The target was the NIF system FeS cluster assembly NifU N-terminal domain-containing protein from Alphaproteobacteria.

Target sequence: MSGDSAARLYSTEILALAVSLAGHPYREDAALHGKARSRTCGGTLDLSFDLEDGRIAKPGLRMSACAIGQASAAIFLNAAIGLDTAGLEAGRRAMTDWLAGEGVRPDWPGMAALEPARDYPSRHGAILLPWNAAHDALPSPAPAR

Starting minibinder sequence: SLSELEKFYDLKGMNFDEILERGKEFAELVDKEDDEGGAEDPEKDAELEEHANEFVQRVMDYAQNQ

Structure prediction before any mutation:
Amino acid sequence: MSGDSAARLYSTEILALAVSLAGHPYREDAALHGKARSRTCGGTLDLSFDLEDGRIAKPGLRMSACAIGQASAAIFLNAAIGLDTAGLEAGRRAMTDWLAGEGVRPDWPGMAALEPARDYPSRHGAILLPWNAAHDALPSPAPAR
Amino acid sequence: SLSELEKFYDLKGMNFDEILERGKEFAELVDKEDDEGGAEDPEKDAELEEHANEFVQRVMDYAQNQ
């Protein structure tokens, strides 16, 4: 239940999450690479990761985005380790639905700090960058021929 | 003062733990400046956001180039 006034988007927690990305640099020699761009804010993200037993391992990234987008990427890094393809798509859908007002907030560490940004649609593209980059990195099970 | 935020931009020689601590200190100063500027100053709010975005991007670029 929320009726509070809008919270400041660049809270202490948001900035701490964004800064934590420094521990996860992009790896050119990773097994998989994906890219995403937010058309609404111009943000970009390149994602690199390995697969170990079909699950995300050692994710790293580089990005150009506001602090909100960077904080969302930090939440993604922790949530994505250990997910398989189905888990990645489920996470992407859960985030997309939540931002659209049509689902419960995902239960990942850091989501409480991200919640105020839900009310700012201009930030939604940046929030989805890591999930869209992961989607881009994975082979399509049925690419068009 | 907002000019004090720029003092955090120089990351040369810092390791990851030092960068995390620098980030906490930066965020605390942002909170202090936001409170002192009053809740209804959109020009200051935009400037604070610009500094926050610049800082986090500098951290990202620094880490990527080390």

Every structure and every effect on binding described here was computed, not measured in an experiment.

## Round 1: A27W

Ala27, in the binder's second helix, rested against Thr12 and Leu15 of a target helix. The binder with A27W was predicted to underperform the starting design by a wide margin. It could not be placed reliably on the target, probably because an indole ring did not fit where a methyl group had let the helices approach closely. The starting design remained the running best.

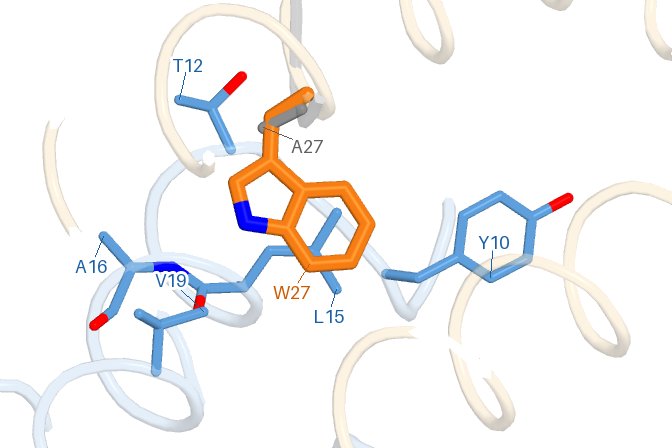
A27W laid onto the earlier design's pose, with the old side chain in gray, the new one in orange, and target residues Tyr10, Thr12, Leu15, Ala16 and Val19 in blue. Only one of the repeated predictions is pictured each time, with dashes for its possible hydrogen bonds; the description keeps to bonds found in a majority of the models.

## Round 2: N53L

Asn53, in the binder's third helix, touched the target's Cys66 and hydrogen-bonded to the backbone of Ala67. When N53L was introduced, predicted binding weakened sharply, and the edit was dropped. No dependable binding arrangement emerged. Leucine is close to asparagine in size but has no polar side-chain atoms, which pointed to the lost hydrogen bond as a likely cause.

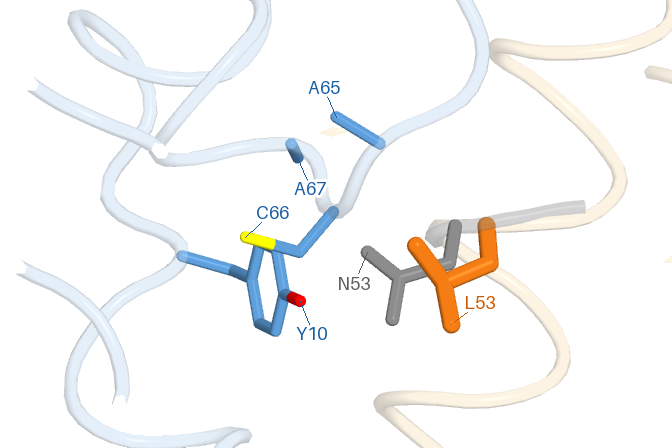
N53L with target residues Tyr10, Ala65, Cys66 and Ala67.

## Round 3: V56K

The edit V56K replaced a third-helix valine nestled among the target's Ala18, Ala67 and Gln70. Its computed effect was a much looser hold, and Val56 was kept. The variant's position on the target was uncertain. A long, charged lysine presumably could neither fit this compact site nor stay hydrated within it.

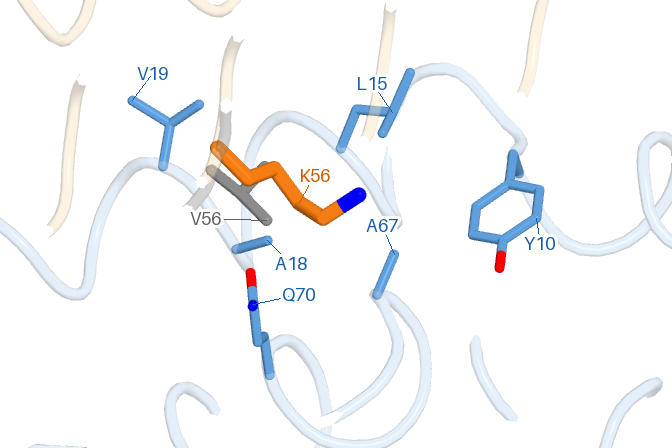
V56K among target residues Tyr10, Leu15, Ala18, Val19, Ala67 and Gln70.

## Round 4: N53A

N53A trimmed the binder's Asn53, the partner of target Cys66 and Ala67, to a methyl side chain. In the prediction, the mutant looked like a large step backward and was set aside. It had no well-defined place on the target. Since alanine could hardly cause crowding, the result suggested that the polar group itself mattered.

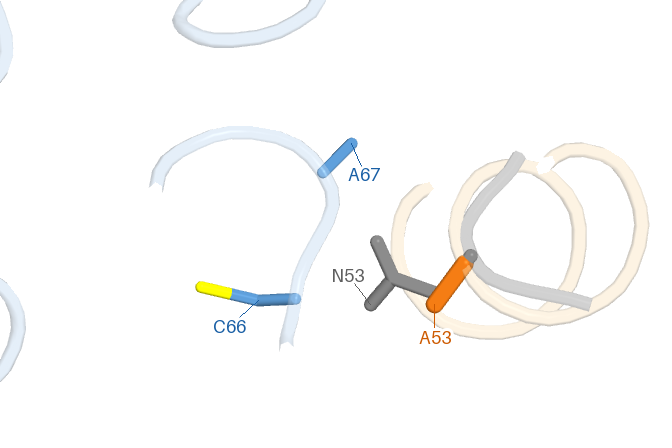
N53A beside target residues Cys66 and Ala67.

## Round 5: F16R

Phe16, in the binder's second helix, lay over the target's Ala22 and Gly23. The binder with F16R was predicted to fall far short of the running best, which stood. Arg16 only grazed Gly23, and the binder's Val30, Asp45 and Leu48 lost their contacts with target Tyr10. Alanine and glycine leave a shallow patch on a helix, which a nonpolar ring probably covered better than a flexible, charged chain.

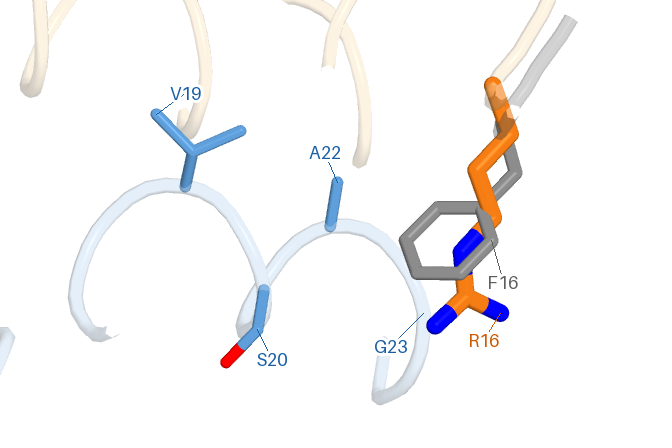
F16R with target residues Val19, Ser20, Ala22 and Gly23.

## Round 6: E49D

Glu49, in the binder's third helix, leaned on the target's Tyr10 and formed a salt bridge with Arg123. Once E49D was introduced, modelled binding weakened greatly, so glutamate stayed.

Asp49 kept both interactions and added a hydrogen bond to Tyr10, as did the binder's Asn53. However, binder Asp45 traded its backbone hydrogen bond with Tyr10 for contact with target Ser5, Leu48 left Tyr10, and Gln57 lost its hydrogen bond to target Gln70. Reaching the same partners with a shorter side chain may have strained the surrounding interface.

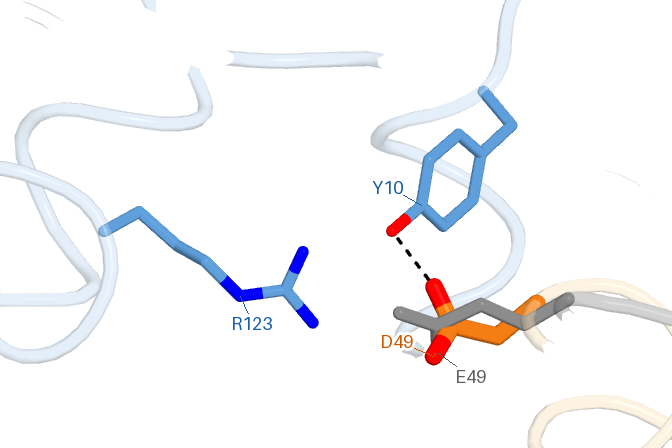
E49D with target residues Tyr10 and Arg123.

## Round 7: A52F

The edit A52F enlarged a third-helix alanine that only brushed the target's Tyr10 and Leu15. The predicted effect was a far looser hold, and the edit was discarded. The complex could no longer be modelled with confidence. Alanine's light contact probably reflected a narrow gap, with too little room for a phenyl ring.

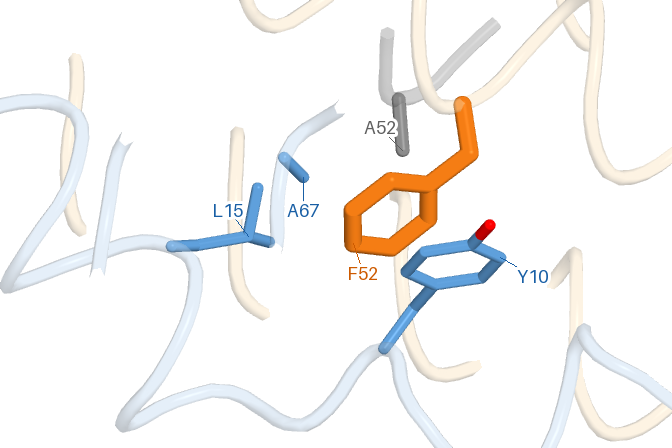
A52F near target residues Tyr10, Leu15 and Ala67.

## Round 8: N53F

N53F put an aromatic ring where the binder's amide had met target Cys66 and the Ala67 backbone. By computation, this mutant looked like a major setback, and Asn53 remained. No reliable fit was found. Added nonpolar surface apparently could not replace the hydrogen bond, and the ring may also have crowded the target's main chain.

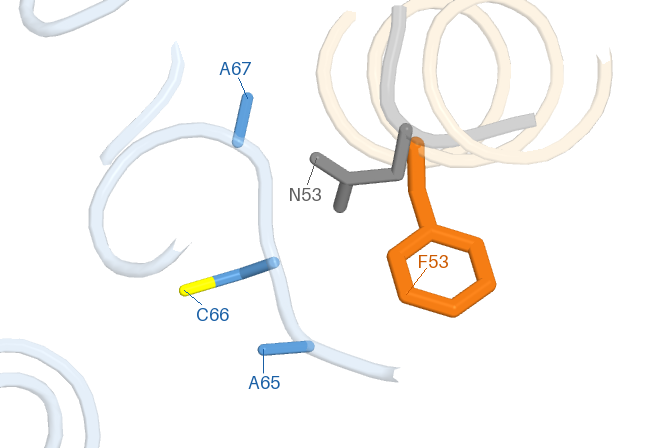
N53F beside target residues Ala65, Cys66 and Ala67.

## Round 9: D31E

Asp31, in the binder's second helix, formed a salt bridge with Arg8 in a target loop. The binder with D31E was predicted to outbind the running best, and the edit was carried forward.

Glu31 gave up the salt bridge and hydrogen-bonded to target Thr12, while the binder's Asp34 still paired with Arg8. Contacts around target Tyr10 shifted too: binder Asn53 now touched it and hydrogen-bonded to it, whereas Val30, Asp45 and Leu48 lost their contacts with it. The extra methylene probably brought Thr12 within reach, although the gain could also have come from the rearrangement at Tyr10.

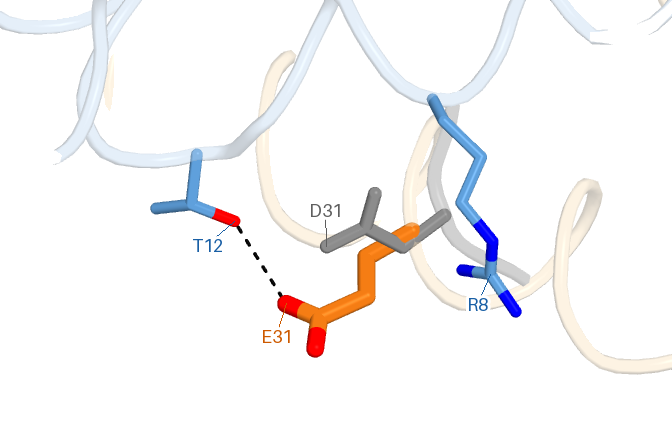
D31E with target residues Arg8 and Thr12.

## Round 10: N53D

In the new running best, Asn53 lay against the target's Tyr10 and Cys66 and hydrogen-bonded to Tyr10 and the Ala67 backbone. When N53D was added, predicted binding improved, and the edit joined D31E in the running best.

Asp53 made the same contacts, and the binder's Asp45 lost one with target Ala7, so the contacts alone did not explain the gain. Aspartate keeps nearly the shape of asparagine, and its charged oxygens may have accepted stronger hydrogen bonds.

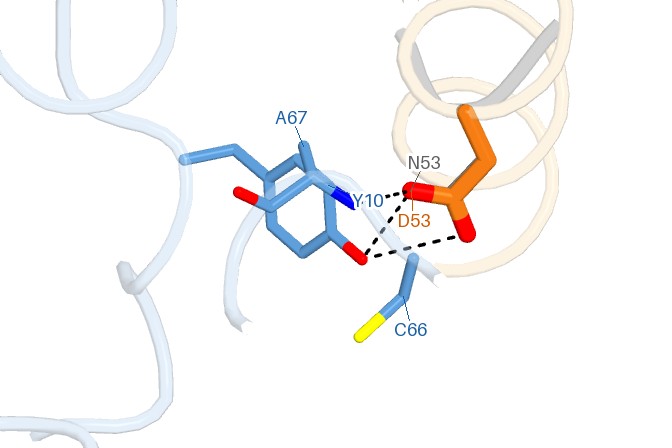
N53D with target residues Tyr10, Cys66 and Ala67.

## Round 11: D53F

The edit D53F removed the binder carboxylate that bonded to target Tyr10 and the Ala67 backbone. Its modelled effect was a much looser hold, so Asp53 was retained. The variant took up no trustworthy orientation. As in round 8, phenylalanine probably brought bulk to a site that favored a small hydrogen-bond acceptor.

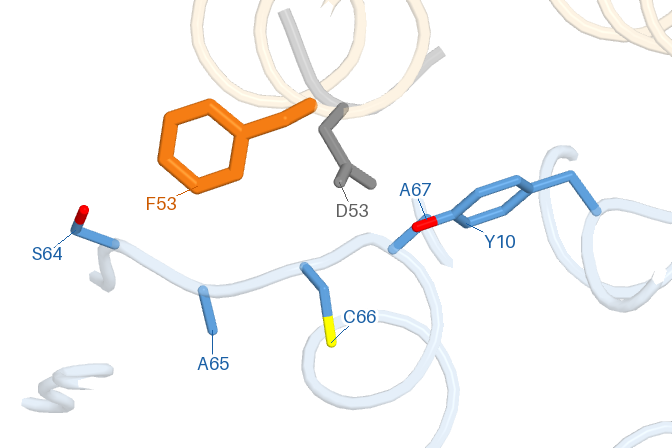
D53F among target residues Tyr10, Ser64, Ala65, Cys66 and Ala67.

## Round 12: D53Y

D53Y placed a hydroxyl-bearing ring where the binder's Asp53 met target Tyr10, Cys66 and Ala67. The mutant looked like a large step backward in predicted binding and was not kept. Its placement was unresolved. Tyrosine can form hydrogen bonds, but its hydroxyl likely sat too far from the binder's helix to stand in for aspartate.

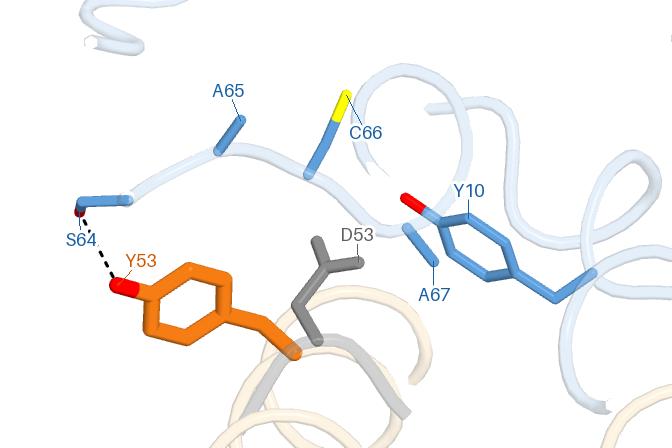
D53Y among target residues Tyr10, Ser64, Ala65, Cys66 and Ala67.

## Round 13: Q57I

Gln57, in the binder's third helix, touched the target's Ser64 and hydrogen-bonded to Gln70 and the backbones of Met63 and Ala65. The binder with Q57I was predicted to underperform the running best, and glutamine stayed. Ile57 made only glancing contact with Ala65 and Gln70, while binder Gln64 lost touch with target Pro25. Isoleucine presumably left the target's polar groups without a partner where its strand turned into a loop.

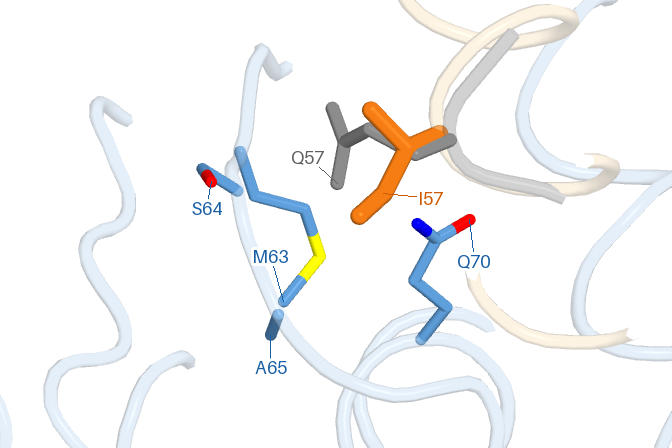
Q57I with target residues Met63, Ser64, Ala65 and Gln70.

## Round 14: E49L

The binder's Glu49 still lay against target Tyr10 and paired with Arg123. With E49L introduced, computed binding weakened severely, and the edit was rejected. Leu49 kept contact with Tyr10 and reached target Ala6, but the salt bridge was gone. The new nonpolar contact seemed a poor exchange for the charge pair.

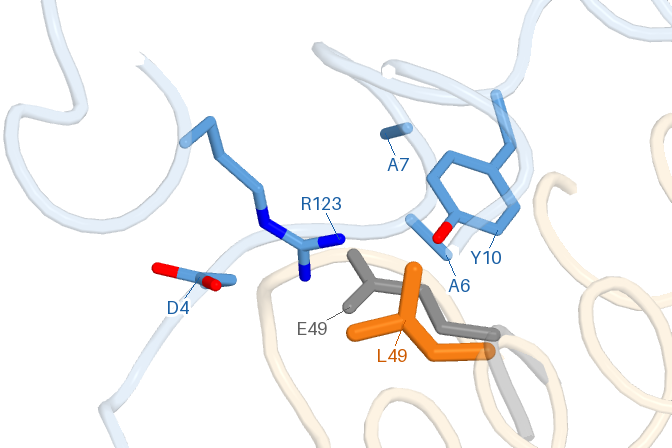
E49L with target residues Asp4, Ala6, Ala7, Tyr10 and Arg123.

## Round 15: F26I

The edit F26I replaced a second-helix ring that rested on the target's Leu15. The predicted result was a far looser hold, and Phe26 was kept.

Ile26 still touched Leu15, and the binder's Phe16, Val30 and Glu49 gained contacts with target Ser20, Ala7 and Ala6, respectively. Binder Met60, however, lost contact with target Met63. These changes did not readily explain so large a loss, though the smaller, branched side chain may have altered how the helices sat on the target.

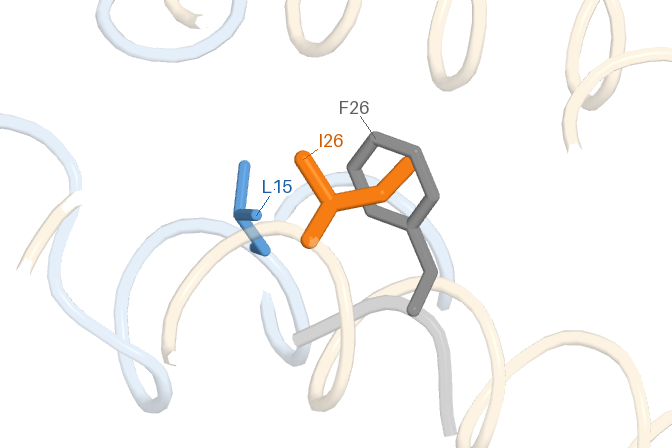
F26I beside target residue Leu15.

## Round 16: M60K

M60K altered a third-helix methionine lodged between the target's helical Leu21 and the strand formed by Leu61, Arg62 and Met63. As modelled, the mutant looked like a severe setback, and the running best stood. No convincing complex emerged. Lysine is long and flexible like methionine, but its charge was probably costly to bury in this largely nonpolar site.

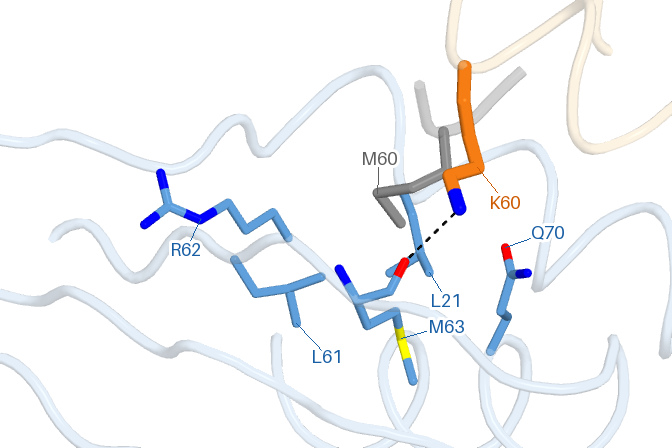
M60K among target residues Leu21, Leu61, Arg62, Met63 and Gln70.

## Round 17: F16D

The ring of the binder's Phe16 still covered target Ala22 and Gly23. The binder with F16D was predicted to underperform the running best badly and went no further. Asp16 made no lasting contact with the target. Together with F16R, this suggested that the patch favored a broad nonpolar face over a charge of either sign.

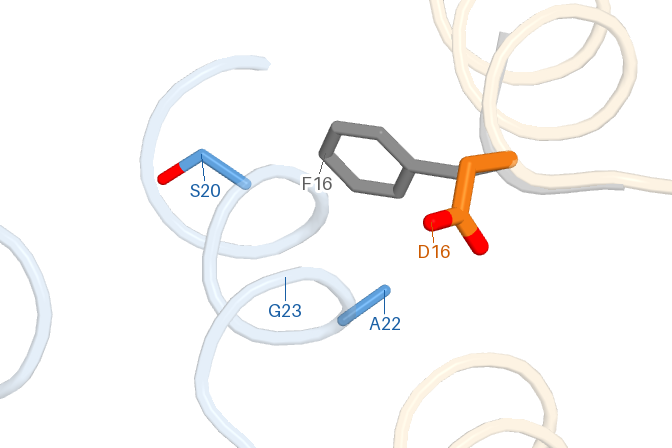
F16D near target residues Ser20, Ala22 and Gly23.

## Round 18: E49F

Glu49 linked the binder to the target's Tyr10 and Arg123. When E49F was introduced, predicted binding fell steeply, and glutamate was again retained. Phe49 lay against target Ala6, Ala7 and Tyr10 but could form no salt bridge. Taken with the aspartate and leucine variants, this implied that the position needed both negative charge and glutamate's reach.

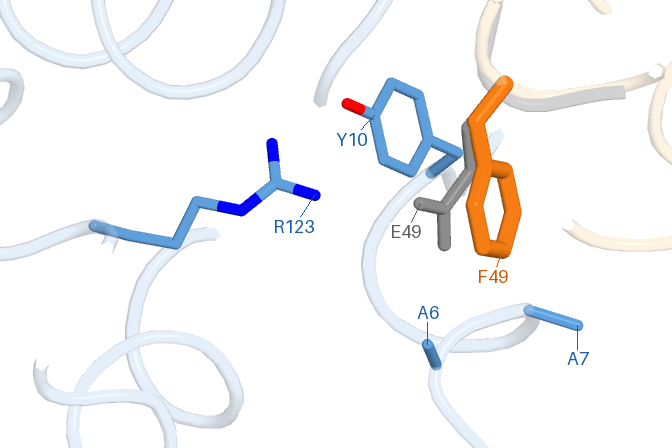
E49F with target residues Ala6, Ala7, Tyr10 and Arg123.

## Round 19: V56L

The edit V56L lengthened the binder side chain seated among target Ala18, Ala67 and Gln70. Its computed effect was a looser hold, and valine stayed.

Leu56 kept Ala18 and Ala67 but touched target Val19 in place of Gln70. The binder's Phe26 parted from target Leu15, and its Gln57 lost hydrogen bonds to target Gln70 and the Ala65 backbone. Even without lysine's charge, a longer side chain seemed to push neighbouring contacts apart.

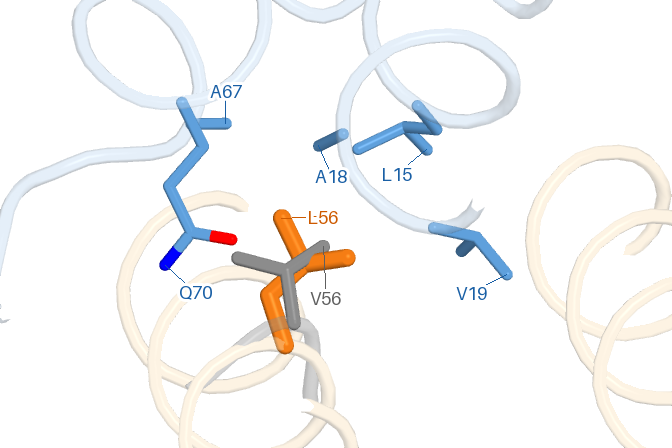
V56L among target residues Leu15, Ala18, Val19, Ala67 and Gln70.

## The best design and the target's preferences

The best design of the series carried D31E and N53D. It was predicted to bind far better than the starting design, and its interface was modelled with confidence.

Final sequence: SLSELEKFYDLKGMNFDEILERGKEFAELVEKEDDEGGAEDPEKDAELEEHADEFVQRVMDYAQNQ

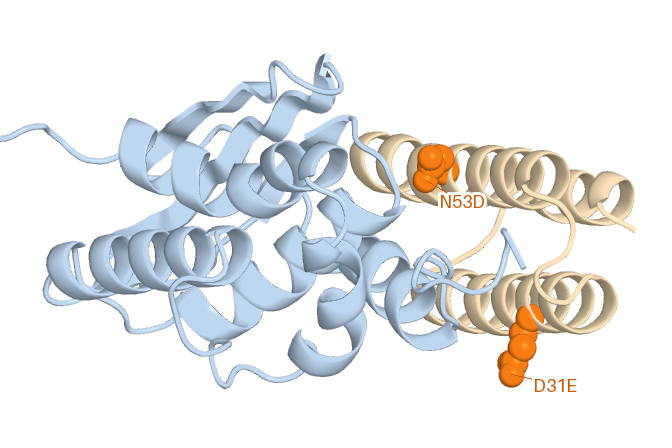
The whole final complex, with the target in pale blue, the binder in pale orange, and the side chains changed by D31E and N53D as orange spheres.

The predictions favored polar side chains of particular lengths. Binder position 53 called for a short hydrogen-bond acceptor facing target Tyr10 and the Ala67 backbone, with aspartate ahead of asparagine. Glutamate was preferred to aspartate at position 31, where it reached target Thr12, and at position 49, where it paired with target Arg123. The binder's Gln57 suited the target backbone at Met63 and Ala65.

The nonpolar contacts appeared just as dependent on fit. The predictions favored phenylalanine at binder positions 16 and 26, alanine at 27 and 52, compact valine at 56 and uncharged methionine at 60. The binder's Val30, Asp34, Val59, Ala63 and Gln64 completed the modelled interface but were never varied.

The predictions argued against charges at positions 16, 56 and 60, large rings at 27, 52 and 53, and nonpolar replacements at 49, 53 and 57. They also discouraged assuming that a similar side chain would serve, since E49D, F26I and V56L all weakened computed binding.